# Designing a nanobody against a DUF982 protein

The starting design is a nanobody that rests on a largely helical surface of its target, a DUF982 domain-containing protein from the Rhizobium/Agrobacterium group.

Target sequence: MERDNLHIFSPVIISLGDANPDRTISSVEEAAEELLTEWPIDDGDRYYEAVKACLDCITSNADPDFARTAFVQAAEEAGMSIKGDIFRHL

Starting nanobody: EVQLQASGGGLVQAGGSLRLSCAASGRTSSTKVMAWFRQAPGKEREFVTAITLAKGVTSYTDSVKGRFTISRDNAKNTVYLEMNSLKPEDTAVYYCATANSVLPLFIGEEDEFDYWGQGTQVTVSS

Folding the sequences together gives this model.
Amino acid sequence: MERDNLHIFSPVIISLGDANPDRTISSVEEAAEELLTEWPIDDGDRYYEAVKACLDCITSNADPDFARTAFVQAAEEAGMSIKGDIFRHL
Amino acid sequence: EVQLQASGGGLVQAGGSLRLSCAASGRTSSTKVMAWFRQAPGKEREFVTAITLAKGVTSYTDSVKGRFTISRDNAKNTVYLEMNSLKPEDTAVYYCATANSVLPLFIGEEDEFDYWGQGTQVTVSS
């Protein structure tokens, strides 16, 4: 069985706010894993919107880019750095 | 190998309350989601509720929202189900289950869960 994630989006690189290596997130499933295990906050409006967006994509095949956008907004809400300059040139 | 022990079931009158417990033991370090399912006589086992252990994010089937509450105590590797305003249709064997990934929180299907307890009987009389 291939290990493809079915809900791929253009990668997002996030920093967890310390000396840890950056994290590259390239699917809705990976975004959900981040939000539901190691996320630094759990009470922000953008956080809840991102969890819901991931749920909608996984259960109803909503557009993965909608979940990506919500994930980026949740990351900004949590004070994470987004390394988007590389991806903005693409 | 995870072993699950569900307890707290019993007989209660409609409108009453019960609290179920599910204690996990064994190799629990990879457990990410714990859930309750139930099976009424002659029916298929159905999802009731789940919780993520790290963030405490919950999911509930519609028929129990507002009446049932799942909670966790990570120090004891235990989840609880507080059931209030019980109805005869809540009568079932309640099973707890665990998964090593977070996605079962969203999907709620029994084949997404890796380990299962033996169940505890809840009977609600009118």
């Amino acid at each position: 069985m291939e290990r493809d994630n079915l809900h791929i989006f253009s990668p997002v690189i996030i920093s967890l706010g310390d000396a840890n290596p950056d994290r590259t997130i390239s699917s809705v499933e990976e975004a959900a894993e981040e939000l539901l295990t190691e996320w630094p906050i759990d009470d922000g409006d953008r956080y809840y919107e991102a969890v819901k967006a991931c749920l909608d994509c996984i259960t109803s095949n909503a557009d993965p880019d909608f979940a990506r956008t919500a994930f980026v907004q949740a990351a900004e809400e949590a004070g994470m750095s987004i390394k988007g300059d590389i991806f903005r040139h693409l | 190998e995870v072993q699950l022990q569900a307890s707290g079931g019993g007989l209660v009158q409609a409108g009453g309350s019960l609290r179920l417990s599910c204690a996990a033991s064994g190799r629990t370090s990879s457990t990410k989601v714990m859930a309750w399912f139930r099976q009424a006589p002659g029916k298929e086992r159905e999802f009731v509720t789940a919780i993520t252990l790290a963030k405490g994010v919950t999911s509930y089937t519609d028929s129990v929202k507002g009446r049932f509450t799942i909670s966790r105590d990570n120090a004891k590797n235990t989840v609880y189900l507080e059931m209030n305003s019980l109805k005869p249709e809540d009568t079932a064997v309640y099973y707890c289950a665990t998964a090593n990934s977070v996605l079962p929180l969203f999907i709620g299907e029994e084949d997404e869960f890796d380990y299962w307890g033996q169940g505890t009987q809840v009977t609600v009389s009118s």

Residues are numbered sequentially along each chain, not by an antibody scheme. All structures and binding effects here are computed from modelled interfaces, not measured.

In CDR1, Lys32 forms a salt bridge with target Glu33. In CDR2, Ala54 meets target Thr37 and Val57 meets target Leu36, while Lys55 lies against target Leu36, Thr37 and Trp39 and hydrogen-bonds to the backbone of target Trp39 and Ile41. In CDR3, Val102 covers target Glu33 and Leu36, Leu103 meets target Glu29, and Leu105 meets target Leu36. Phe106 fills a hydrophobic patch of target Ala32, Leu36, Val51, Cys54, Leu55 and Ile58.

Each variant is compared with the working design, the best so far.

## A54L/V57F

Q: What do larger hydrophobic residues do in CDR2?

A: Predicted binding is about the same, so neither mutation is kept. Leu54 meets target Thr37 just as alanine does. Phe57 reaches beyond target Leu36 to Tyr47 and Tyr48, but the added aromatic contact brings no net gain in this pairing.

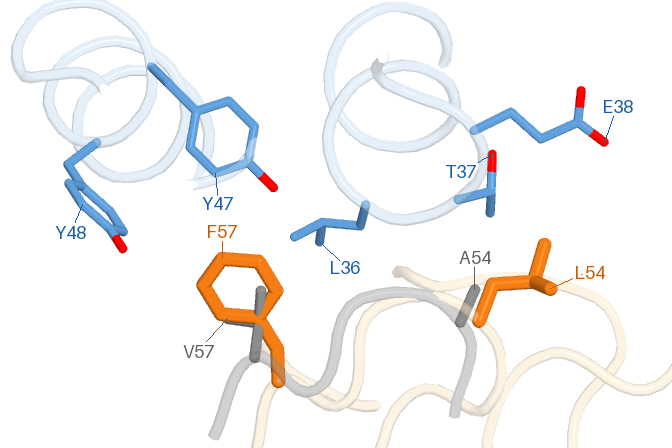
A54L/V57F near target Leu36, Thr37, Tyr47 and Tyr48, with old side chains gray, new ones orange and target residues blue. These views use one predicted model apiece and draw its polar contacts as dashes; some don't hold up in repeat predictions, and the text doesn't count them.

## K55Y/V102R

Q: How do tyrosine in CDR2 and arginine in CDR3 fare?

A: The pair is predicted to impair binding and is dropped. The model finds no reliable placement. Losing the lysine's hydrogen bonds could matter, as could crowding target Leu36 with a long, charged arginine.

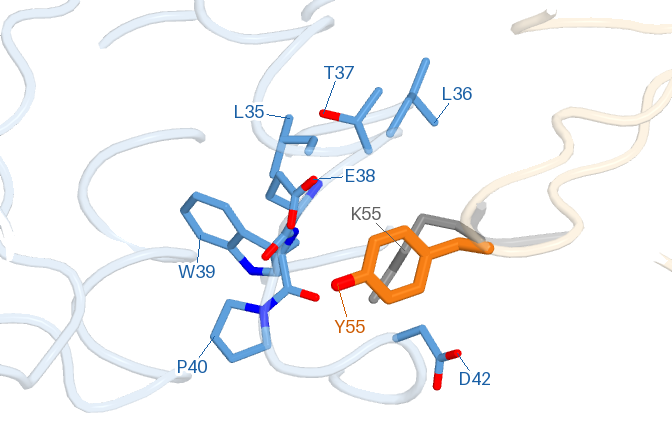
K55Y, laid onto the earlier design's pose, near target Leu36, Thr37 and Trp39.

## V57Y/L103P

Q: What follows from tyrosine at binder position 57 and proline at 103?

A: Predicted binding is weaker, and the pair is discarded. The pose is uncertain, so new contacts cannot be read. Proline restricts the backbone and might distort CDR3 near target Glu29, though the tyrosine could also contribute.

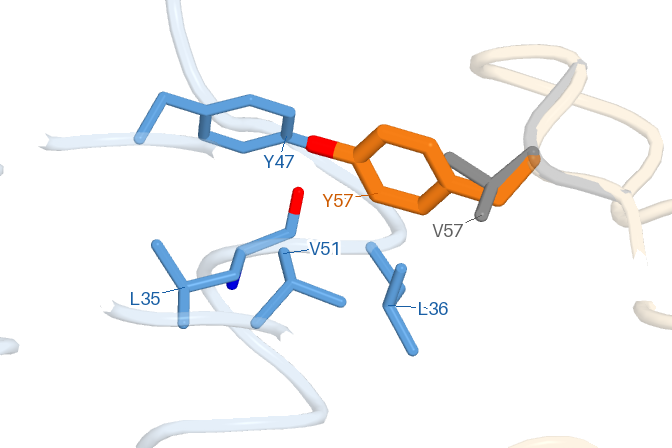
V57Y, laid onto the earlier design's pose, near target Leu36, Tyr47 and Val51.

## K55N/F106Y

Q: What if Lys55 becomes shorter and Phe106 gains a hydroxyl?

A: The variant is set aside for weaker predicted binding. No dependable pose emerges. Asparagine may be too short to reach the target backbone, and the hydroxyl may suit the hydrophobic patch poorly.

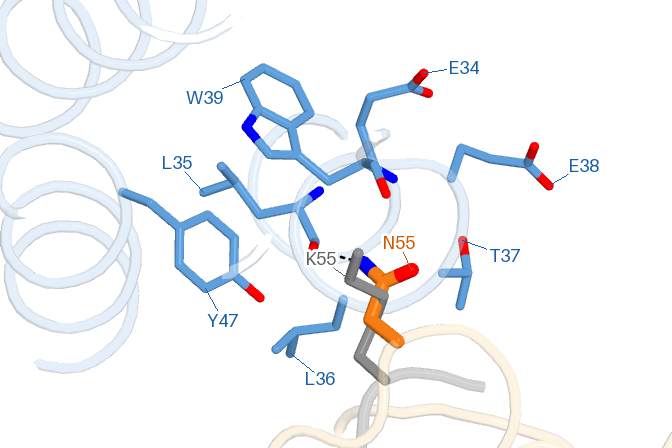
K55N near target Leu36, Thr37 and Trp39.

## F106W/I107V

Q: How does CDR3 respond to a bigger ring and a smaller neighbor?

A: Predicted binding is essentially unchanged, and the working design stays. Trp106 touches the same target residues as phenylalanine, and Val107, like isoleucine, only grazes target Ile58. The patch seems to accept extra bulk without rewarding it.

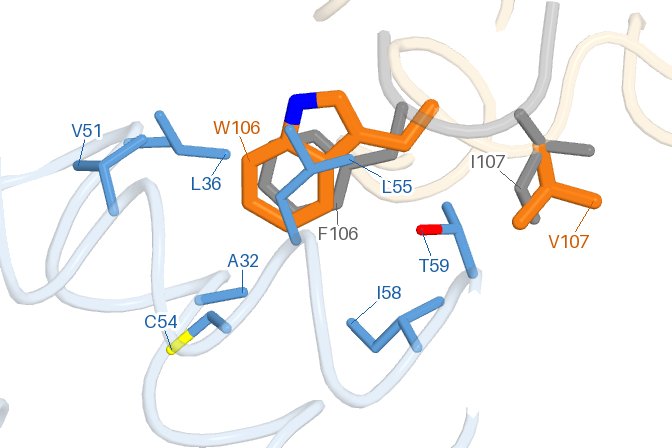
F106W/I107V near target Leu36, Val51, Leu55 and Ile58.

## T52F/L105F

Q: What happens with phenylalanine in both CDR2 and CDR3?

A: Predicted binding is weaker, so both mutations are left behind. The original Thr52 and Leu105 both border target Leu36, the threonine only lightly. Two rings might crowd that spot, but the modelled complex is too uncertain to tell.

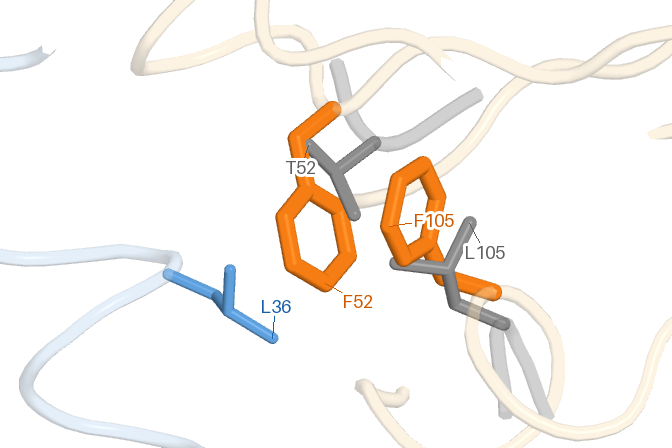
T52F/L105F beside target Leu36.

## V102A/F106T

Q: What does shrinking two CDR3 side chains do?

A: It is predicted to impair binding, and neither mutation stays. The nanobody has no convincing placement. Both original residues cover target Leu36, so trimming them together may remove too much nonpolar contact.

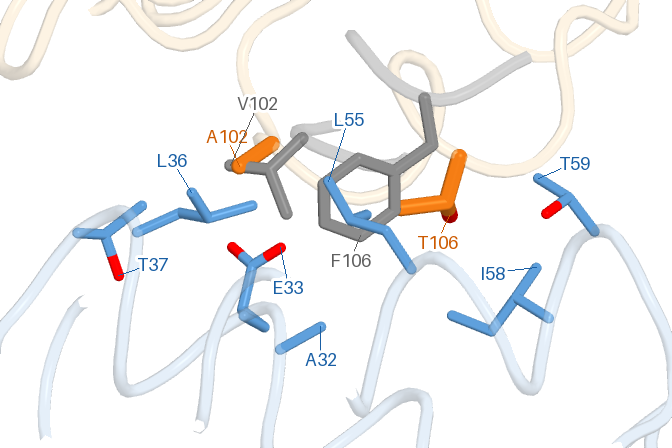
V102A/F106T near target Ala32, Glu33, Leu36 and Ile58.

## K32R/I107K

Q: How do arginine in CDR1 and lysine in CDR3 fare?

A: Predicted binding is stronger, and this becomes the working design. Lys107 lies against target Ile58 and Thr59, where isoleucine made only glancing contact; its long hydrocarbon stem may suit that edge. Arg32 gives up the salt bridge and merely brushes target Thr37. Leu105 also loosens from target Leu36, and Phe106 from target Val51. With gains and losses mixed, neither mutation can take sole credit.

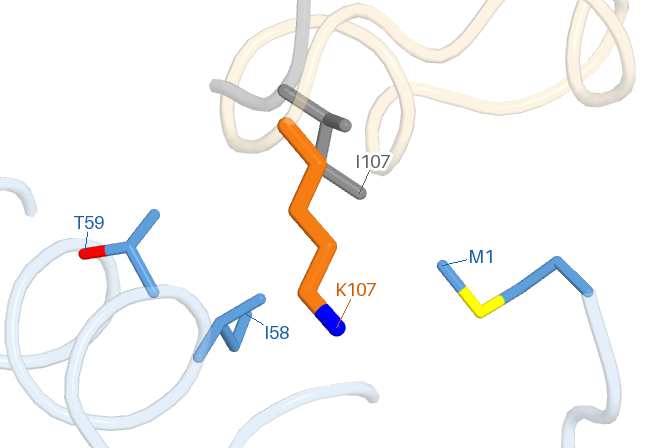
I107K near target Ile58 and Thr59.

## K55Q/E109R

Q: What comes of glutamine at binder position 55 and arginine at 109?

A: The pair weakens predicted binding and is not kept. Gln55 retains target Leu36 and the hydrogen bond to the target's Trp39 backbone, but loses the lysine's packing with target Trp39 and Asp42. A positive charge may be useful near that aspartate. Neither residue at binder position 109 steadily touches the target.

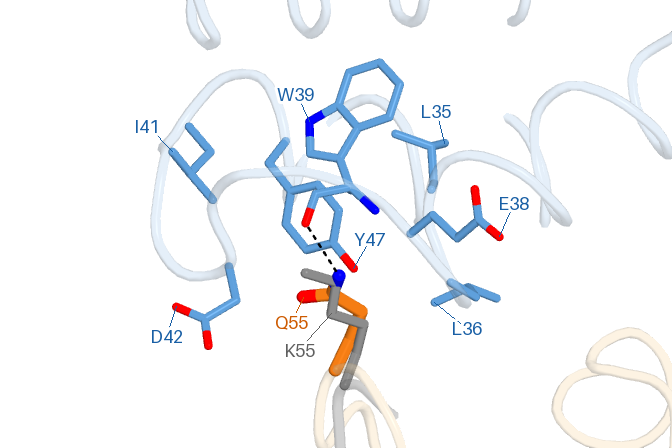
K55Q near target Leu36, Trp39 and Asp42.

## S101E/D111G

Q: What if CDR3 gains one acid and loses another?

A: Predicted binding is weaker, and the variant is dropped. Glu101 loses the serine's faint contact with target Glu33, though Leu105 regains target Leu36. Binder position 111 stays off the interface. Charge repulsion or a floppier loop is possible, but the contacts explain little.

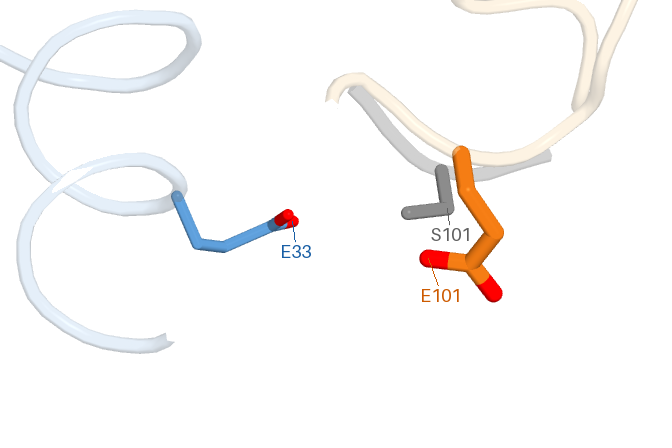
S101E near target Glu33.

## F106I/K107R

Q: How do isoleucine and arginine serve at binder positions 106 and 107?

A: Predicted binding is much weaker, so both are rejected. No trustworthy pose remains. Both original residues touch target Ile58, and a branched side chain beside a bulkier charged group may fit poorly there.

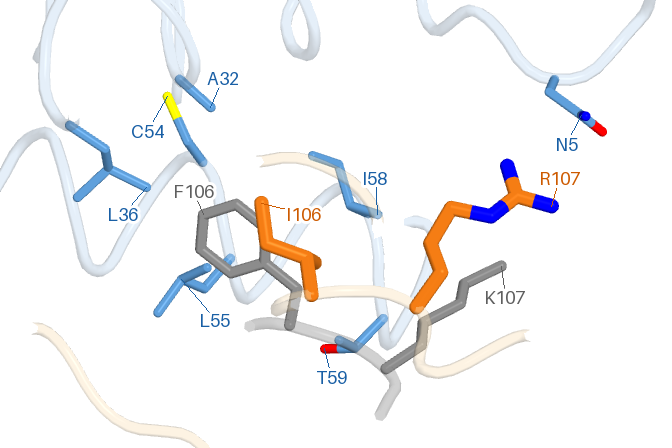
F106I/K107R near target Leu36, Leu55, Ile58 and Thr59.

## V57A/L103I

Q: What do two modest hydrophobic changes do?

A: They are predicted to improve binding, and both enter the working design. Ile103 keeps target Glu29 and adds Ile58, while Val102 gains target Ala32. Ala57 retains only slight contact with target Leu36. A snugger CDR3 may be responsible, although neither mutation is tested alone.

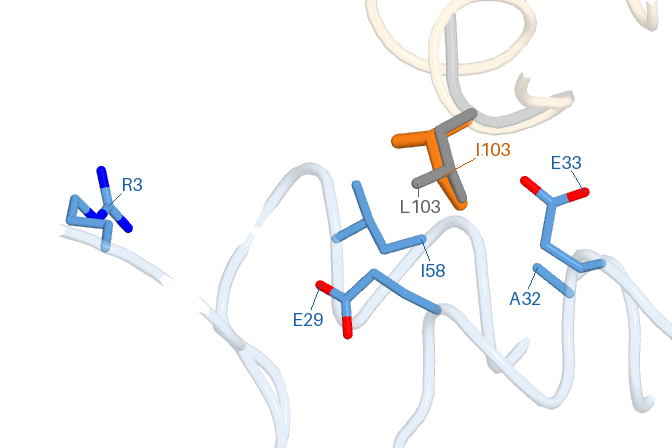
L103I near target Glu29, Ala32 and Ile58.

## K55L/I103L

Q: What if binder positions 55 and 103 both become leucine?

A: Predicted binding is far weaker, and the variant is discarded. Its placement is unreliable. Leu103 appears in earlier working designs, so suspicion falls more on Leu55, whose side chain cannot hydrogen-bond to the target backbone.

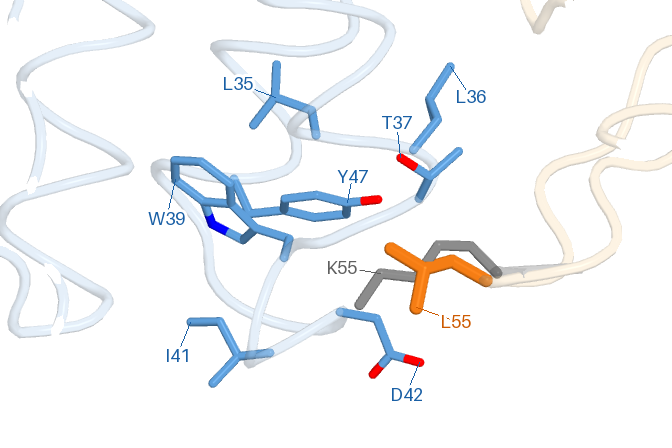
K55L near target Leu36, Trp39 and Asp42.

## K55I/V102K

Q: What happens when CDR2 loses a lysine and CDR3 gains one?

A: The pair is predicted to impair binding severely and is dropped. The model cannot settle on a pose. Isoleucine lacks the lysine's reach and polar tip. Val102 sits against target Ala32, Glu33 and Leu36, with a backbone hydrogen bond to Glu33, and lysine may be too long for that site.

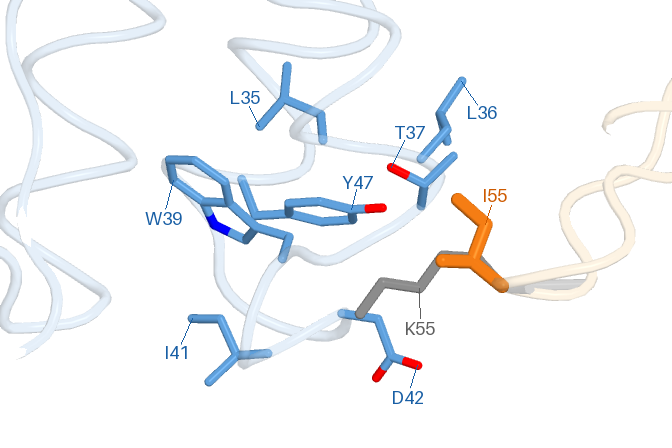
K55I, laid onto the earlier design's pose, near target Leu36, Trp39 and Asp42.

## A57F/L105F

Q: How does phenylalanine fare at binder positions 57 and 105?

A: Predicted binding is stronger, giving a new working design. Phe57 spreads over target Leu36, Tyr47, Tyr48 and Val51, a good chemical match for a ring, and Lys55 regains its hydrogen bond to the target's Ile41 backbone. Phe105 has no stable contact, whereas leucine grazed target Leu36. Both phenylalanines appear earlier without a gain, so their value seems to depend on the surrounding sequence.

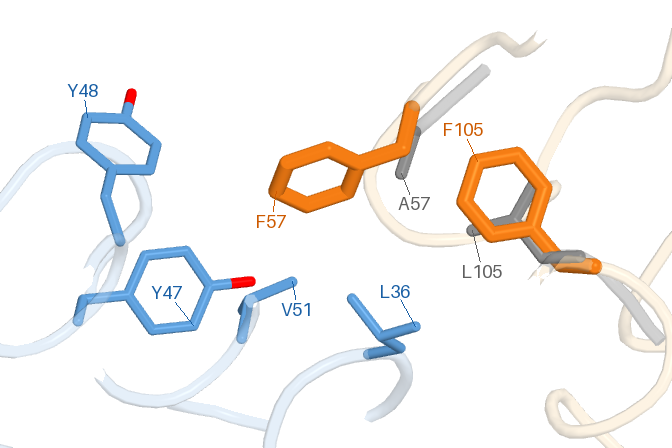
A57F/L105F near target Leu36, Tyr47, Tyr48 and Val51.

## F106A/G108Q

Q: What follows when Phe106 shrinks and Gly108 gains a side chain?

A: The pair is predicted to improve binding and joins the working design. Ala106 keeps only target Ile58 from the ring's broad patch, but Phe105 now meets target Leu55. Lys55 loses its bond to target Ile41, and Gln108, like glycine, makes no lasting contact. Removing one ring may make room for its neighbor, or glutamine may steady the loop.

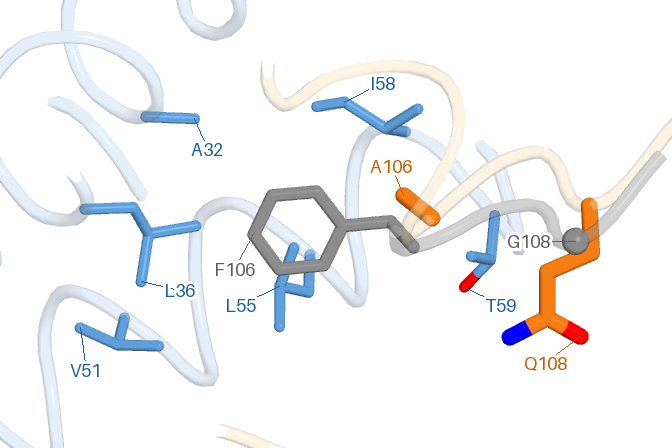
F106A/G108Q near target Leu36, Val51, Leu55 and Ile58.

## R32E/I103F

Q: What do an acid in CDR1 and another ring in CDR3 do?

A: Predicted binding is much weaker, and neither is kept. Glu32 packs against target Thr37 but brings its negative charge close to target Glu33, a likely source of repulsion. Phe103 keeps target Glu29 and Ile58 and adds Arg3, while Lys107 loses target Ile58, perhaps displaced by the ring.

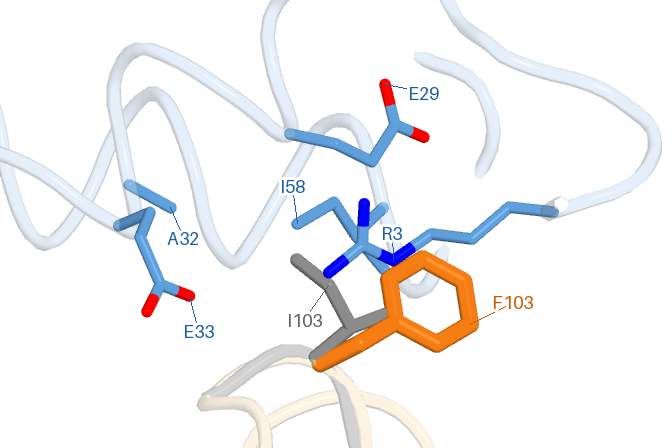
I103F near target Arg3, Glu29 and Ile58.

## The final design

The best design overall carries K32R/V57F/L103I/L105F/F106A/I107K/G108Q. Its predicted binding is far stronger than the starting design's, and its interface is modelled with confidence.

Final nanobody: EVQLQASGGGLVQAGGSLRLSCAASGRTSSTRVMAWFRQAPGKEREFVTAITLAKGFTSYTDSVKGRFTISRDNAKNTVYLEMNSLKPEDTAVYYCATANSVIPFAKQEEDEFDYWGQGTQVTVSS

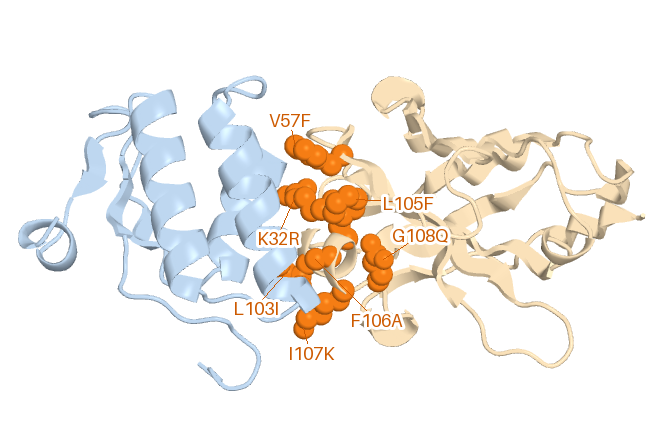
The whole final complex, with the target pale blue, the binder pale orange and side chains that differ from the start as orange spheres.

## What this target wants

The predictions favor hydrophobic cover around target Leu36 and Ile58. In CDR2, that means an aromatic Phe57 against target Leu36, Tyr47, Tyr48 and Val51, with a small Ala54 sufficient at target Thr37. They also favor the long, charged Lys55, which hydrogen-bonds to the target's Trp39 backbone. Every variant replacing it fares worse, though each carries a second mutation.

In CDR3, they favor compact, branched side chains: Val102 over target Ala32, Glu33 and Leu36, and Ile103 between target Glu29 and Ile58. Phe105 supplies a ring at target Leu55, while the small Ala106 and the long Lys107 meet target Ile58. Binder position 106 depends on context, since alanine is favored beside Phe105 and Gln108, whereas variants with threonine or isoleucine fare worse beside Leu105.

The predictions argue against acids near target Glu33, long charged residues at binder position 102, and proline or a bulky ring at 103. Because mutations come in pairs, these preferences remain inferences.